# Fitting a nanobody to the helices of an ABM domain protein

A methionine stands out on a helical surface of an ABM domain-containing protein from Chloroflexota. Flanked by two histidines in the sequence, it offers a flexible, nonpolar side chain to the binder studied here, a 120-residue nanobody (VHH). All the structures and outcomes that follow are a model's predictions, and none comes from a laboratory measurement.

Target sequence, which may cover only one domain: MYGTIARMRIKPGAEALFRAQMDAMGNMSLQGHGWISTMIYQSDSDPREVWMAVTFESREAYHANAQRPNQHMHYLLMRGCIEEDPEWHDGEIVAQMPAGWLDRTRDAEGARQAQRSSATETAGA

Starting nanobody: QVQLQESGGGLVQAGGSLRLSCAASGRTSGILVTAWFRQTPGKEREFVAAIRLPDGSTLYADSVKGRLTISRGNAKNTVSLQMNVLKPDDTAVYYCAAISLDDGKVSEYWGQGTQVTVSS

Co-folded model of the target and the binder:
């Protein structure tokens, strides 16, 4: 998995438009091209500072998405909502641990164990 | 909803000029960005130029900088693409596209396209 963490500073009064534009990117622009998720964090210390984390299936999907023609329109809309260029921090995602991942790991291991045990019993029978 | 109609395409000799127009109709008050794209057979659509309507800021593809100019048109709800010093490589179907905000939702709209042919 690959993606970016970007820092942006929203212009005063542009907060609602910024949010609507981000929702539109998720609904229209990013679907079906290896996009996994986007999270946008608002800083506690400054409500106009936001951090965006975008996750793609691969480095290739991430870079191919950045080159799609319609991204230019969406970027121009977003750029109008922020004070300066985003601070991009591209990188490989080396770990992702959603809630309950440990229980799913145990369930998957238990299922593999049960499947192996069942196959052994059938062959031994 | 928003409908976009391109006009002004045609045949022109290399070095010549054309002016394309994109007329928006329907719920046009929410349009925030209007853009031009172009497509040749067998290739993906290529970004050409965009204008953000609230403040007039623009964005151009490197391949067209200095030759093509996007601006608000003279008629209501129009955006123009002035195309100068045209080259055979500019031959394509040119599409108008727009992004609008309506009831807190951003939506994307596309026109039907207009053919531009540049002969050598």
């Amino acid at each position: 998995m690959y993606g970016t963490i970007a820092r942006m500073r929203i212009k005063p009064g542009a907060e609602a438009l910024f949010r609507a534009q981000m929702d539109a990117m998720g609904n229209m622009s990013l679907q079906g091209h290896g996009w996994i998720s986007t999270m946008i964090y608002q800083s506690d210390s400054d409500p106009r500072e936001v951090w965006m984390a975008v996750t793609f299936e691969s480095r290739e999907a991430y870079h191919a998405n950045a080159q799609r023609p319609n991204q230019h329109m969406h970027y121009l809309l977003m750029r109008g909502c922020i004070e300066e260029d985003p601070e991009w921090h591209d990188g490989e995602i080396v770990a992702q641990m959603p809630a309950g991942w440990l229980d799913r790991t145990r369930d998957a291991e238990g299922a593999r164990q049960a499947q192996r045990s069942s196959a052994t019993e059938t062959a031994g029978a | 909803q928003v409908q976009l109609q391109e006009s002004g395409g045609g045949l022109v000799q290399a070095g010549g000029s054309l002016r394309l127009s994109c007329a928006a109709s329907g719920r046009t008050s929410g349009i925030l960005v209007t853009a031009w794209f172009r497509q040749t057979p067998g290739k993906e659509r290529e970004f050409v130029a965009a204008i953000r309507l609230p403040d007039g800021s623009t964005l151009y593809a490197d391949s067209v900088k200095g030759r093509l100019t996007i601006s608000r048109g003279n008629a209501k709800n129009t955006v123009s693409l002035q195309m100068n010093v045209l080259k055979p490589d500019d031959t394509a179907v040119y599409y108008c596209a727009a992004i609008s905000l309506d009831d807190g939702k951003v939506s994307e709209y596309w026109g039907q396209g207009t053919q531009v042919t540049v002969s050598s």

Residues are numbered sequentially along each chain, without an antibody numbering scheme. At the start, the target's methionine, Met73, is surrounded by the nanobody's Val33 and Ala35 in CDR1, Phe37 in the framework, and Ala97, Ile99 and Glu108 in CDR3. CDR2 lies against the target's His72, Leu76 and Gly80.

Every substitution is made in the nanobody. Each mutant is built from, and compared with, the best design up to that point, called the template.

## 1. Ala97 to Trp

With Ala97 changed to Trp, the binder likely ranks below the template. Ala97, at the base of CDR3, rests its methyl group against the target's Met73. With tryptophan there, the model cannot place the nanobody reliably, which suggests too little room for a double ring. Ala97 stays.

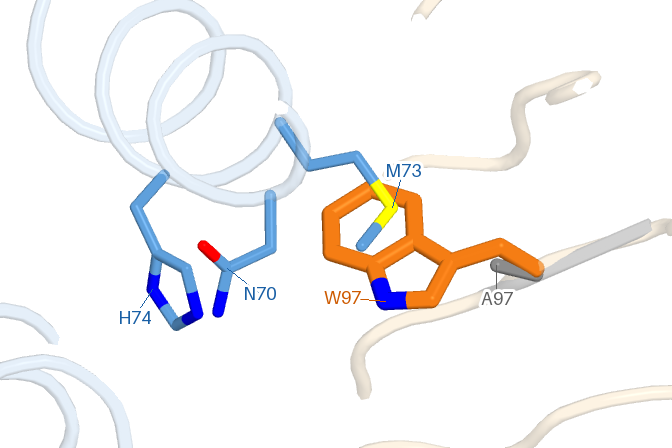
Ala97 to Trp, laid onto the template's pose near the target's Asn70, Met73 and His74, with the old side chain gray, the new one orange and target residues blue. The close-ups each come from a single predicted structure, whose polar contacts are dashed; the text counts only contacts that most of the models share.

## 2. Ser57 to Val and Ala98 to Pro

As a variant of the template, the mutant with Ser57 to Val and Ala98 to Pro is predicted to be a much weaker binder. Ser57 in CDR2 only grazes the target's Leu76, and Ala98 in CDR3 has no consistent contact. The mutant yields no dependable complex.

Proline restricts the backbone and removes an amide hydrogen, so it could distort CDR3, while branched valine could crowd CDR2. Their effects cannot be separated, and neither is kept.

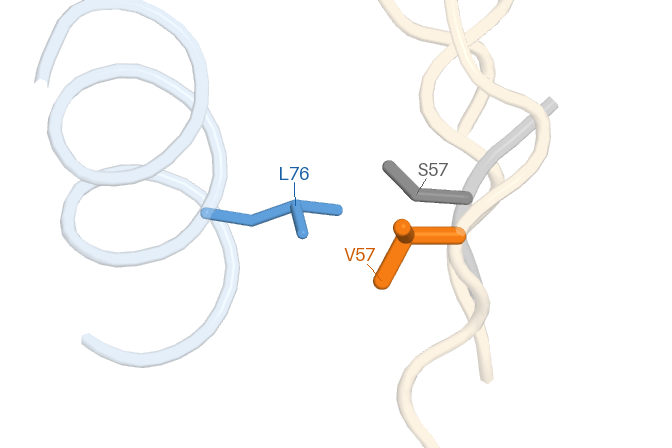
Ser57 to Val beside the target's Leu76.

## 3. Ala97 to Arg

For Ala97 to Arg, the predicted call is greatly weakened binding relative to the template. The small methyl group against the target's Met73 becomes a long, charged chain, and the binding orientation becomes uncertain. Arginine and tryptophan differ chemically but share bulk, so limited space is the simplest reading of both results. Alanine remains.

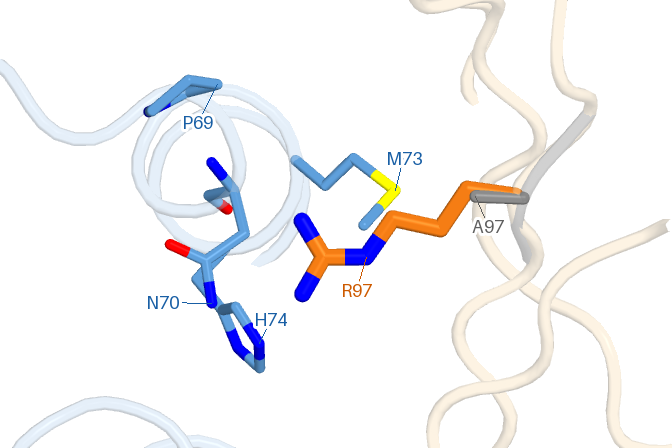
Ala97 to Arg, laid onto the template's pose near the target's Pro69, Asn70, Met73 and His74.

## 4. Glu108 to Ile

Computed scoring of Glu108 to Ile places it below the template. This CDR3 glutamate leans on the target's Met28 and Met73 and forms a hydrogen bond with its His74. Isoleucine might seem a good match for methionines, but its side chain cannot make that bond, and no reliable complex emerges. The polar contact probably helps position the loop, and Glu108 is retained.

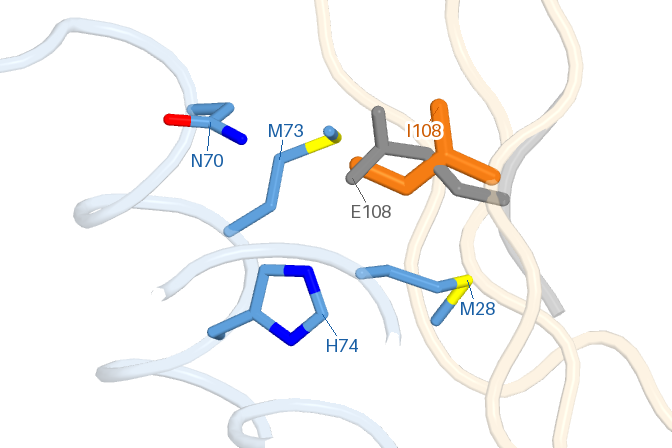
Glu108 to Ile, laid onto the template's pose near the target's Met28, Asn70, Met73 and His74.

## 5. Ser57 to Gly

Benchmarked against the template, the Ser57 to Gly mutant ranks higher for predicted binding. Glycine, like serine, makes only glancing contact with the target's Leu76. The difference appears nearby in CDR2, where Arg52 gains a hydrogen bond to the backbone of that same leucine.

Glycine allows backbone angles that other residues disfavor, and it may let the loop settle so that the arginine can reach. This mutant becomes the template.

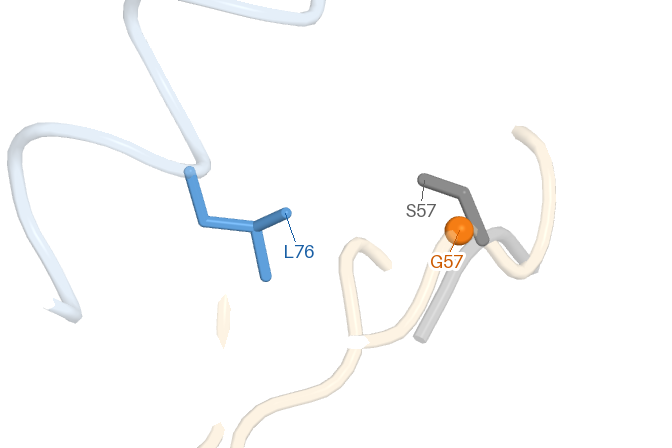
Ser57 to Gly beside the target's Leu76.

## 6. Gly57 to Val and Leu59 to Ile

With Gly57 changed to Val and Leu59 to Ile, the binder likely ranks far below the template. In CDR2, Gly57 skims the target's Leu76, while Leu59 lies against both His72 and Leu76. The model finds no convincing arrangement for the mutant.

Both new side chains branch close to the backbone and may hinder the loop's fit. Valine at 57 has now appeared in two poorly ranked pairs, which makes it a suspect without proving it responsible. The template is unchanged.

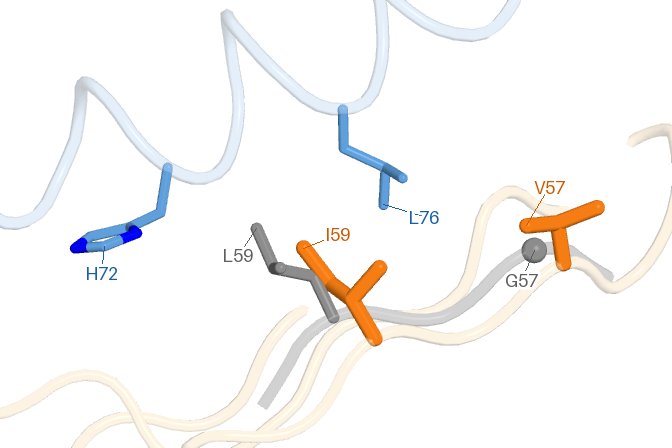
Gly57 to Val and Leu59 to Ile near the target's His72 and Leu76.

## 7. Arg52 to Ala

As a variant of the template, Arg52 to Ala is expected to bind far more weakly. Arg52 stretches from CDR2 across the target's Leu76 and Gly80 and hydrogen bonds to the Leu76 backbone. Alanine has neither that reach nor a polar tip, and the mutant's placement is unresolved. Arginine stays.

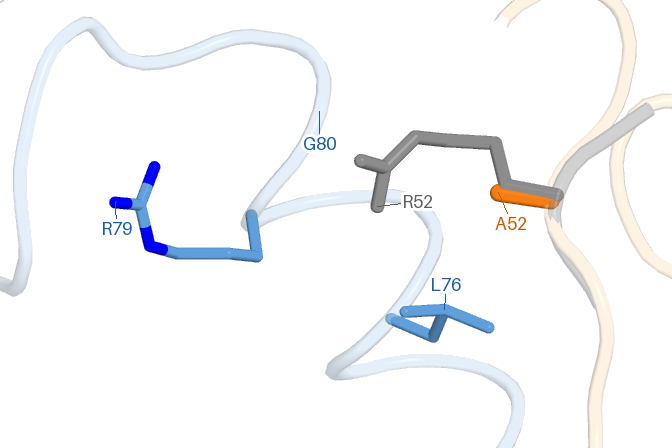
Arg52 to Ala, laid onto the template's pose near the target's Leu76, Arg79 and Gly80.

## 8. Arg52 to Gly

The computed call for Arg52 to Gly is sharply weakened binding relative to the template. The side chain that covers the target's Leu76 and Gly80 is removed entirely, and again no trustworthy complex forms. Glycine helps at position 57, where the side chain does little, but here the side chain itself appears to supply the grip. The substitution is dropped.

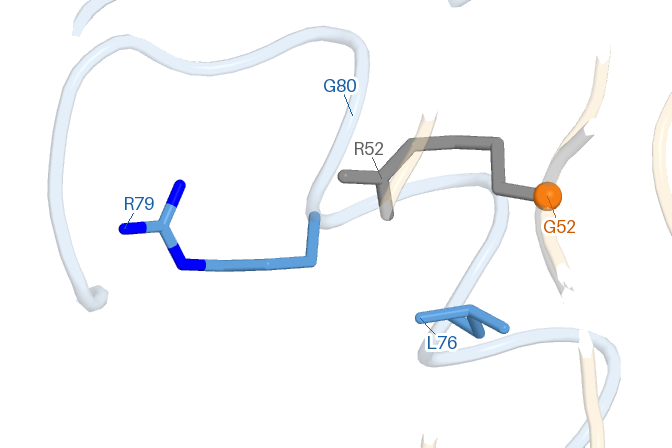
Arg52 to Gly, laid onto the template's pose near the target's Leu76, Arg79 and Gly80.

## 9. Leu101 to Tyr

Scoring of Leu101 to Tyr in the model places it well above the template. Leucine at this CDR3 position contacts the target's Leu17, whereas tyrosine covers both Leu17 and Ala20. The nanobody's Val106 also picks up the target's Gln21, although Val33 loses contact with Met73.

An alanine on a helix leaves a shallow nonpolar surface, and a flat ring plausibly covers it better than leucine can. Tyr101 joins Gly57 in the template.

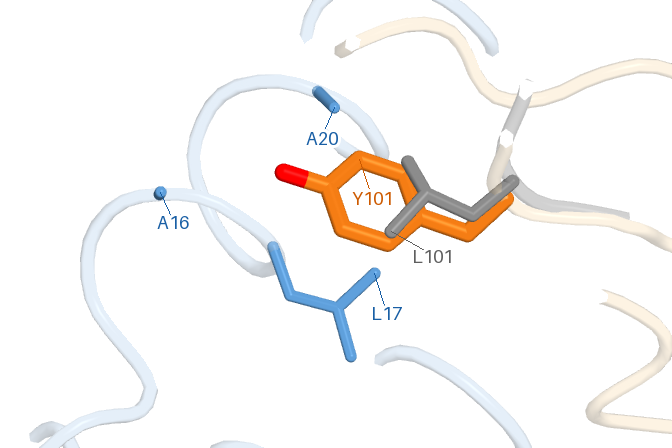
Leu101 to Tyr near the target's Ala16, Leu17 and Ala20.

## 10. Arg52 to Glu

Compared with the template, the Arg52 to Glu mutant ranks much lower for predicted binding. Glutamate hydrogen bonds to the backbone of the target's Gly80, but arginine's bond to Leu76 and its packing are gone. The nanobody's Leu59 leaves the target's His72 and Leu76, and Phe37 leaves Asn70.

New contacts from the nanobody's Val33, Phe37 and Arg45, to the target's Leu76, His72 and Pro69 respectively, evidently do not compensate. All three replacements at 52 lack arginine's length and its ability to donate side-chain hydrogen bonds, which may be what this site needs. Arg52 is kept.

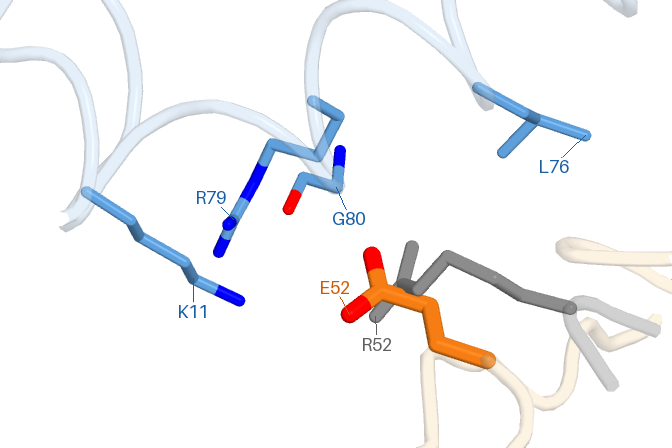
Arg52 to Glu near the target's Lys11, Leu76, Arg79 and Gly80.

## 11. Ile99 to Leu and Ser100 to Ala

With Ile99 changed to Leu and Ser100 to Ala, the binder likely ranks above the template. Both positions are in CDR3. Leu99 keeps isoleucine's contacts with the target's Met73 and His74 and adds Leu77, while neither residue at 100 consistently meets the target.

Leucine branches farther from the backbone, which may suit this nonpolar patch. Ala100 could still help indirectly, so the gain belongs to the pair, and both enter the template.

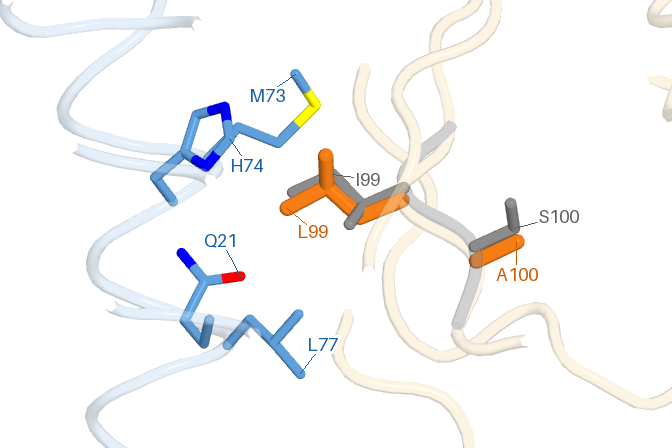
Ile99 to Leu and Ser100 to Ala near the target's Gln21, Met73, His74 and Leu77.

## 12. Thr34 to Ser

As a variant of the template, Thr34 to Ser is predicted to be about equally effective. Neither residue at this CDR1 position makes a lasting contact with the target, so losing a methyl group while keeping the hydroxyl seems to matter little. The template keeps Thr34.

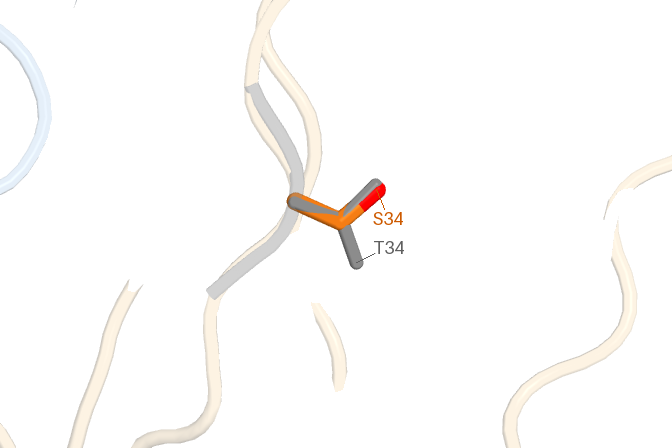
Thr34 to Ser, with no target residue near enough to draw.

## 13. Leu59 to Ser and Tyr101 to Asn

For Leu59 to Ser together with Tyr101 to Asn, the predicted call is weakened binding relative to the template. In CDR2, Ser59 still meets the target's Leu76 but no longer His72. In CDR3, Asn101 loses the target's Ala20 and only brushes Leu17. Meanwhile the nanobody's Val33 regains the target's Met73, and Glu108 adds a hydrogen bond to Asn70.

Both substitutions put smaller, polar groups against largely nonpolar surfaces. Lost coverage probably outweighs the gains, though the share of each is unknown. Neither is carried forward.

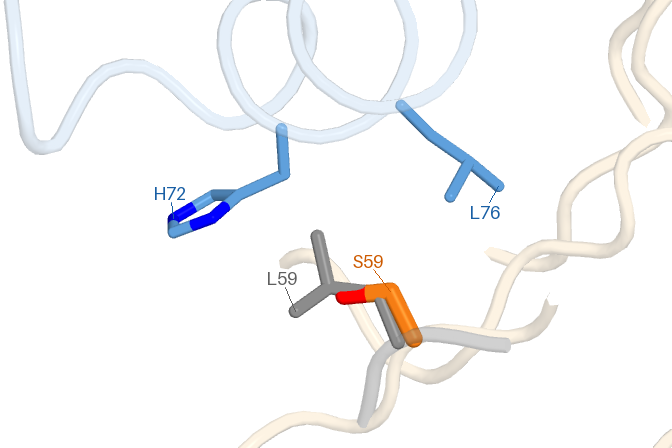
Leu59 to Ser near the target's His72 and Leu76.

## 14. Glu108 to Ile in the current template

Computed scoring of Glu108 to Ile now places it far below the template. Here the glutamate contacts the target's Met73 and still hydrogen bonds to His74. With isoleucine, the model again cannot settle on a complex. A loss in two backgrounds strengthens the inference that this polar contact matters, and Glu108 stays.

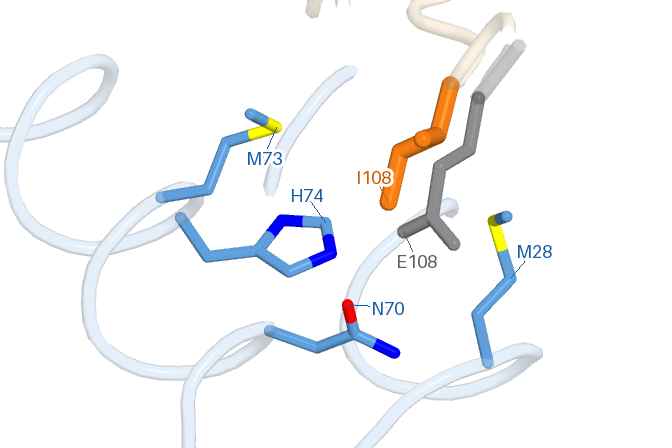
Glu108 to Ile near the target's Met28, Asn70, Met73 and His74.

## 15. Val106 to Tyr

Benchmarked against the template, the Val106 to Tyr mutant ranks far lower for predicted binding. This CDR3 valine nestles among the target's Ala20, Gln21, Ala24 and Leu77, whereas tyrosine keeps only Ala24. The nanobody moves on the target, separating its Phe37, Phe47 and Arg52 from the target's Asn70, Pro69 and Gly80 respectively.

The ring is probably too large for this hollow between helices, so the misfit spreads across the interface. Val106 is retained.

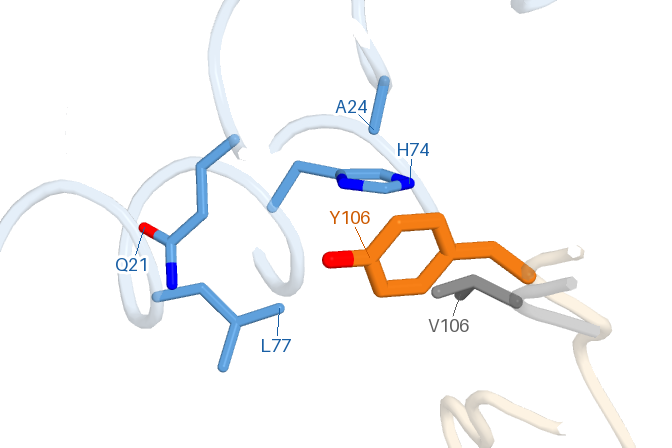
Val106 to Tyr near the target's Gln21, Ala24, His74 and Leu77, with the template laid onto the mutant's pose.

## 16. Tyr101 to Phe

With Tyr101 changed to Phe, the binder likely ranks alongside the template. Phenylalanine covers the target's Leu17 and Ala20 just as tyrosine does. This suggests that the ring provides the advantage over leucine and that the hydroxyl adds little. Tyr101 stays.

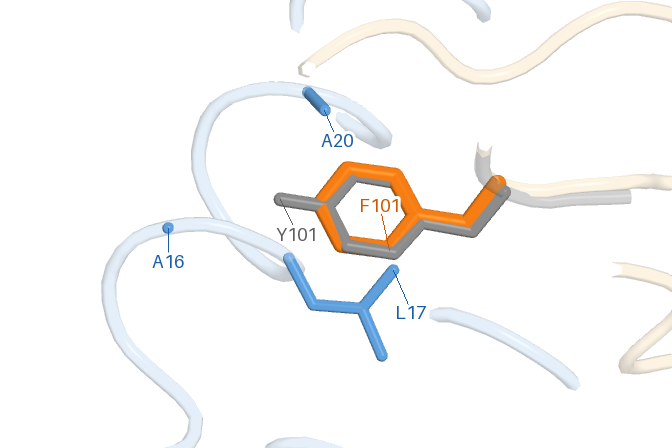
Tyr101 to Phe near the target's Ala16, Leu17 and Ala20.

## The resulting nanobody

The best design overall is mutant 11, which carries Ser57 to Gly, Ile99 to Leu, Ser100 to Ala and Leu101 to Tyr. Its predicted binding ranks far above that of the starting nanobody, and its interface is modelled with confidence.

Final sequence: QVQLQESGGGLVQAGGSLRLSCAASGRTSGILVTAWFRQTPGKEREFVAAIRLPDGGTLYADSVKGRLTISRGNAKNTVSLQMNVLKPDDTAVYYCAALAYDDGKVSEYWGQGTQVTVSS

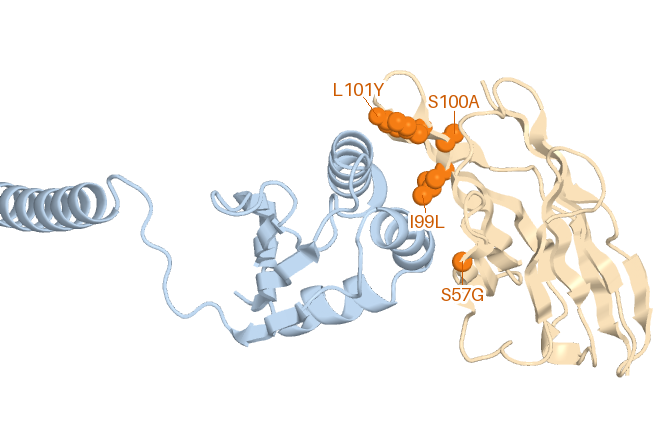
The whole final complex, with the target pale blue, the nanobody pale orange and the side chains that differ from the start as orange spheres.

## What this target wants from a binder

The predictions favor close nonpolar packing around the target's Met73 and Leu77, with a small alanine at binder position 97 and leucine at 99, the latter tested only together with Ala100. They favor an aromatic ring at 101, either Tyr or Phe, over the target's Leu17 and Ala20, and a compact valine at 106 between the helices. The nanobody's Leu32, Val33, Ala35, Phe37, Phe47 and Leu59 complete the surface, though none is tested alone.

Two polar contacts appear to anchor this packing: binder Arg52 to the target's Leu76 backbone, apparently helped by Gly57, and binder Glu108 to the target's His74.

The predictions argue against bulk at 97 or 106, against shortening Arg52 or reversing its charge, and against a nonpolar replacement for Glu108. Valine at 57, proline at 98, isoleucine or serine at 59 and asparagine at 101 also deserve caution, although each is seen only in a pair.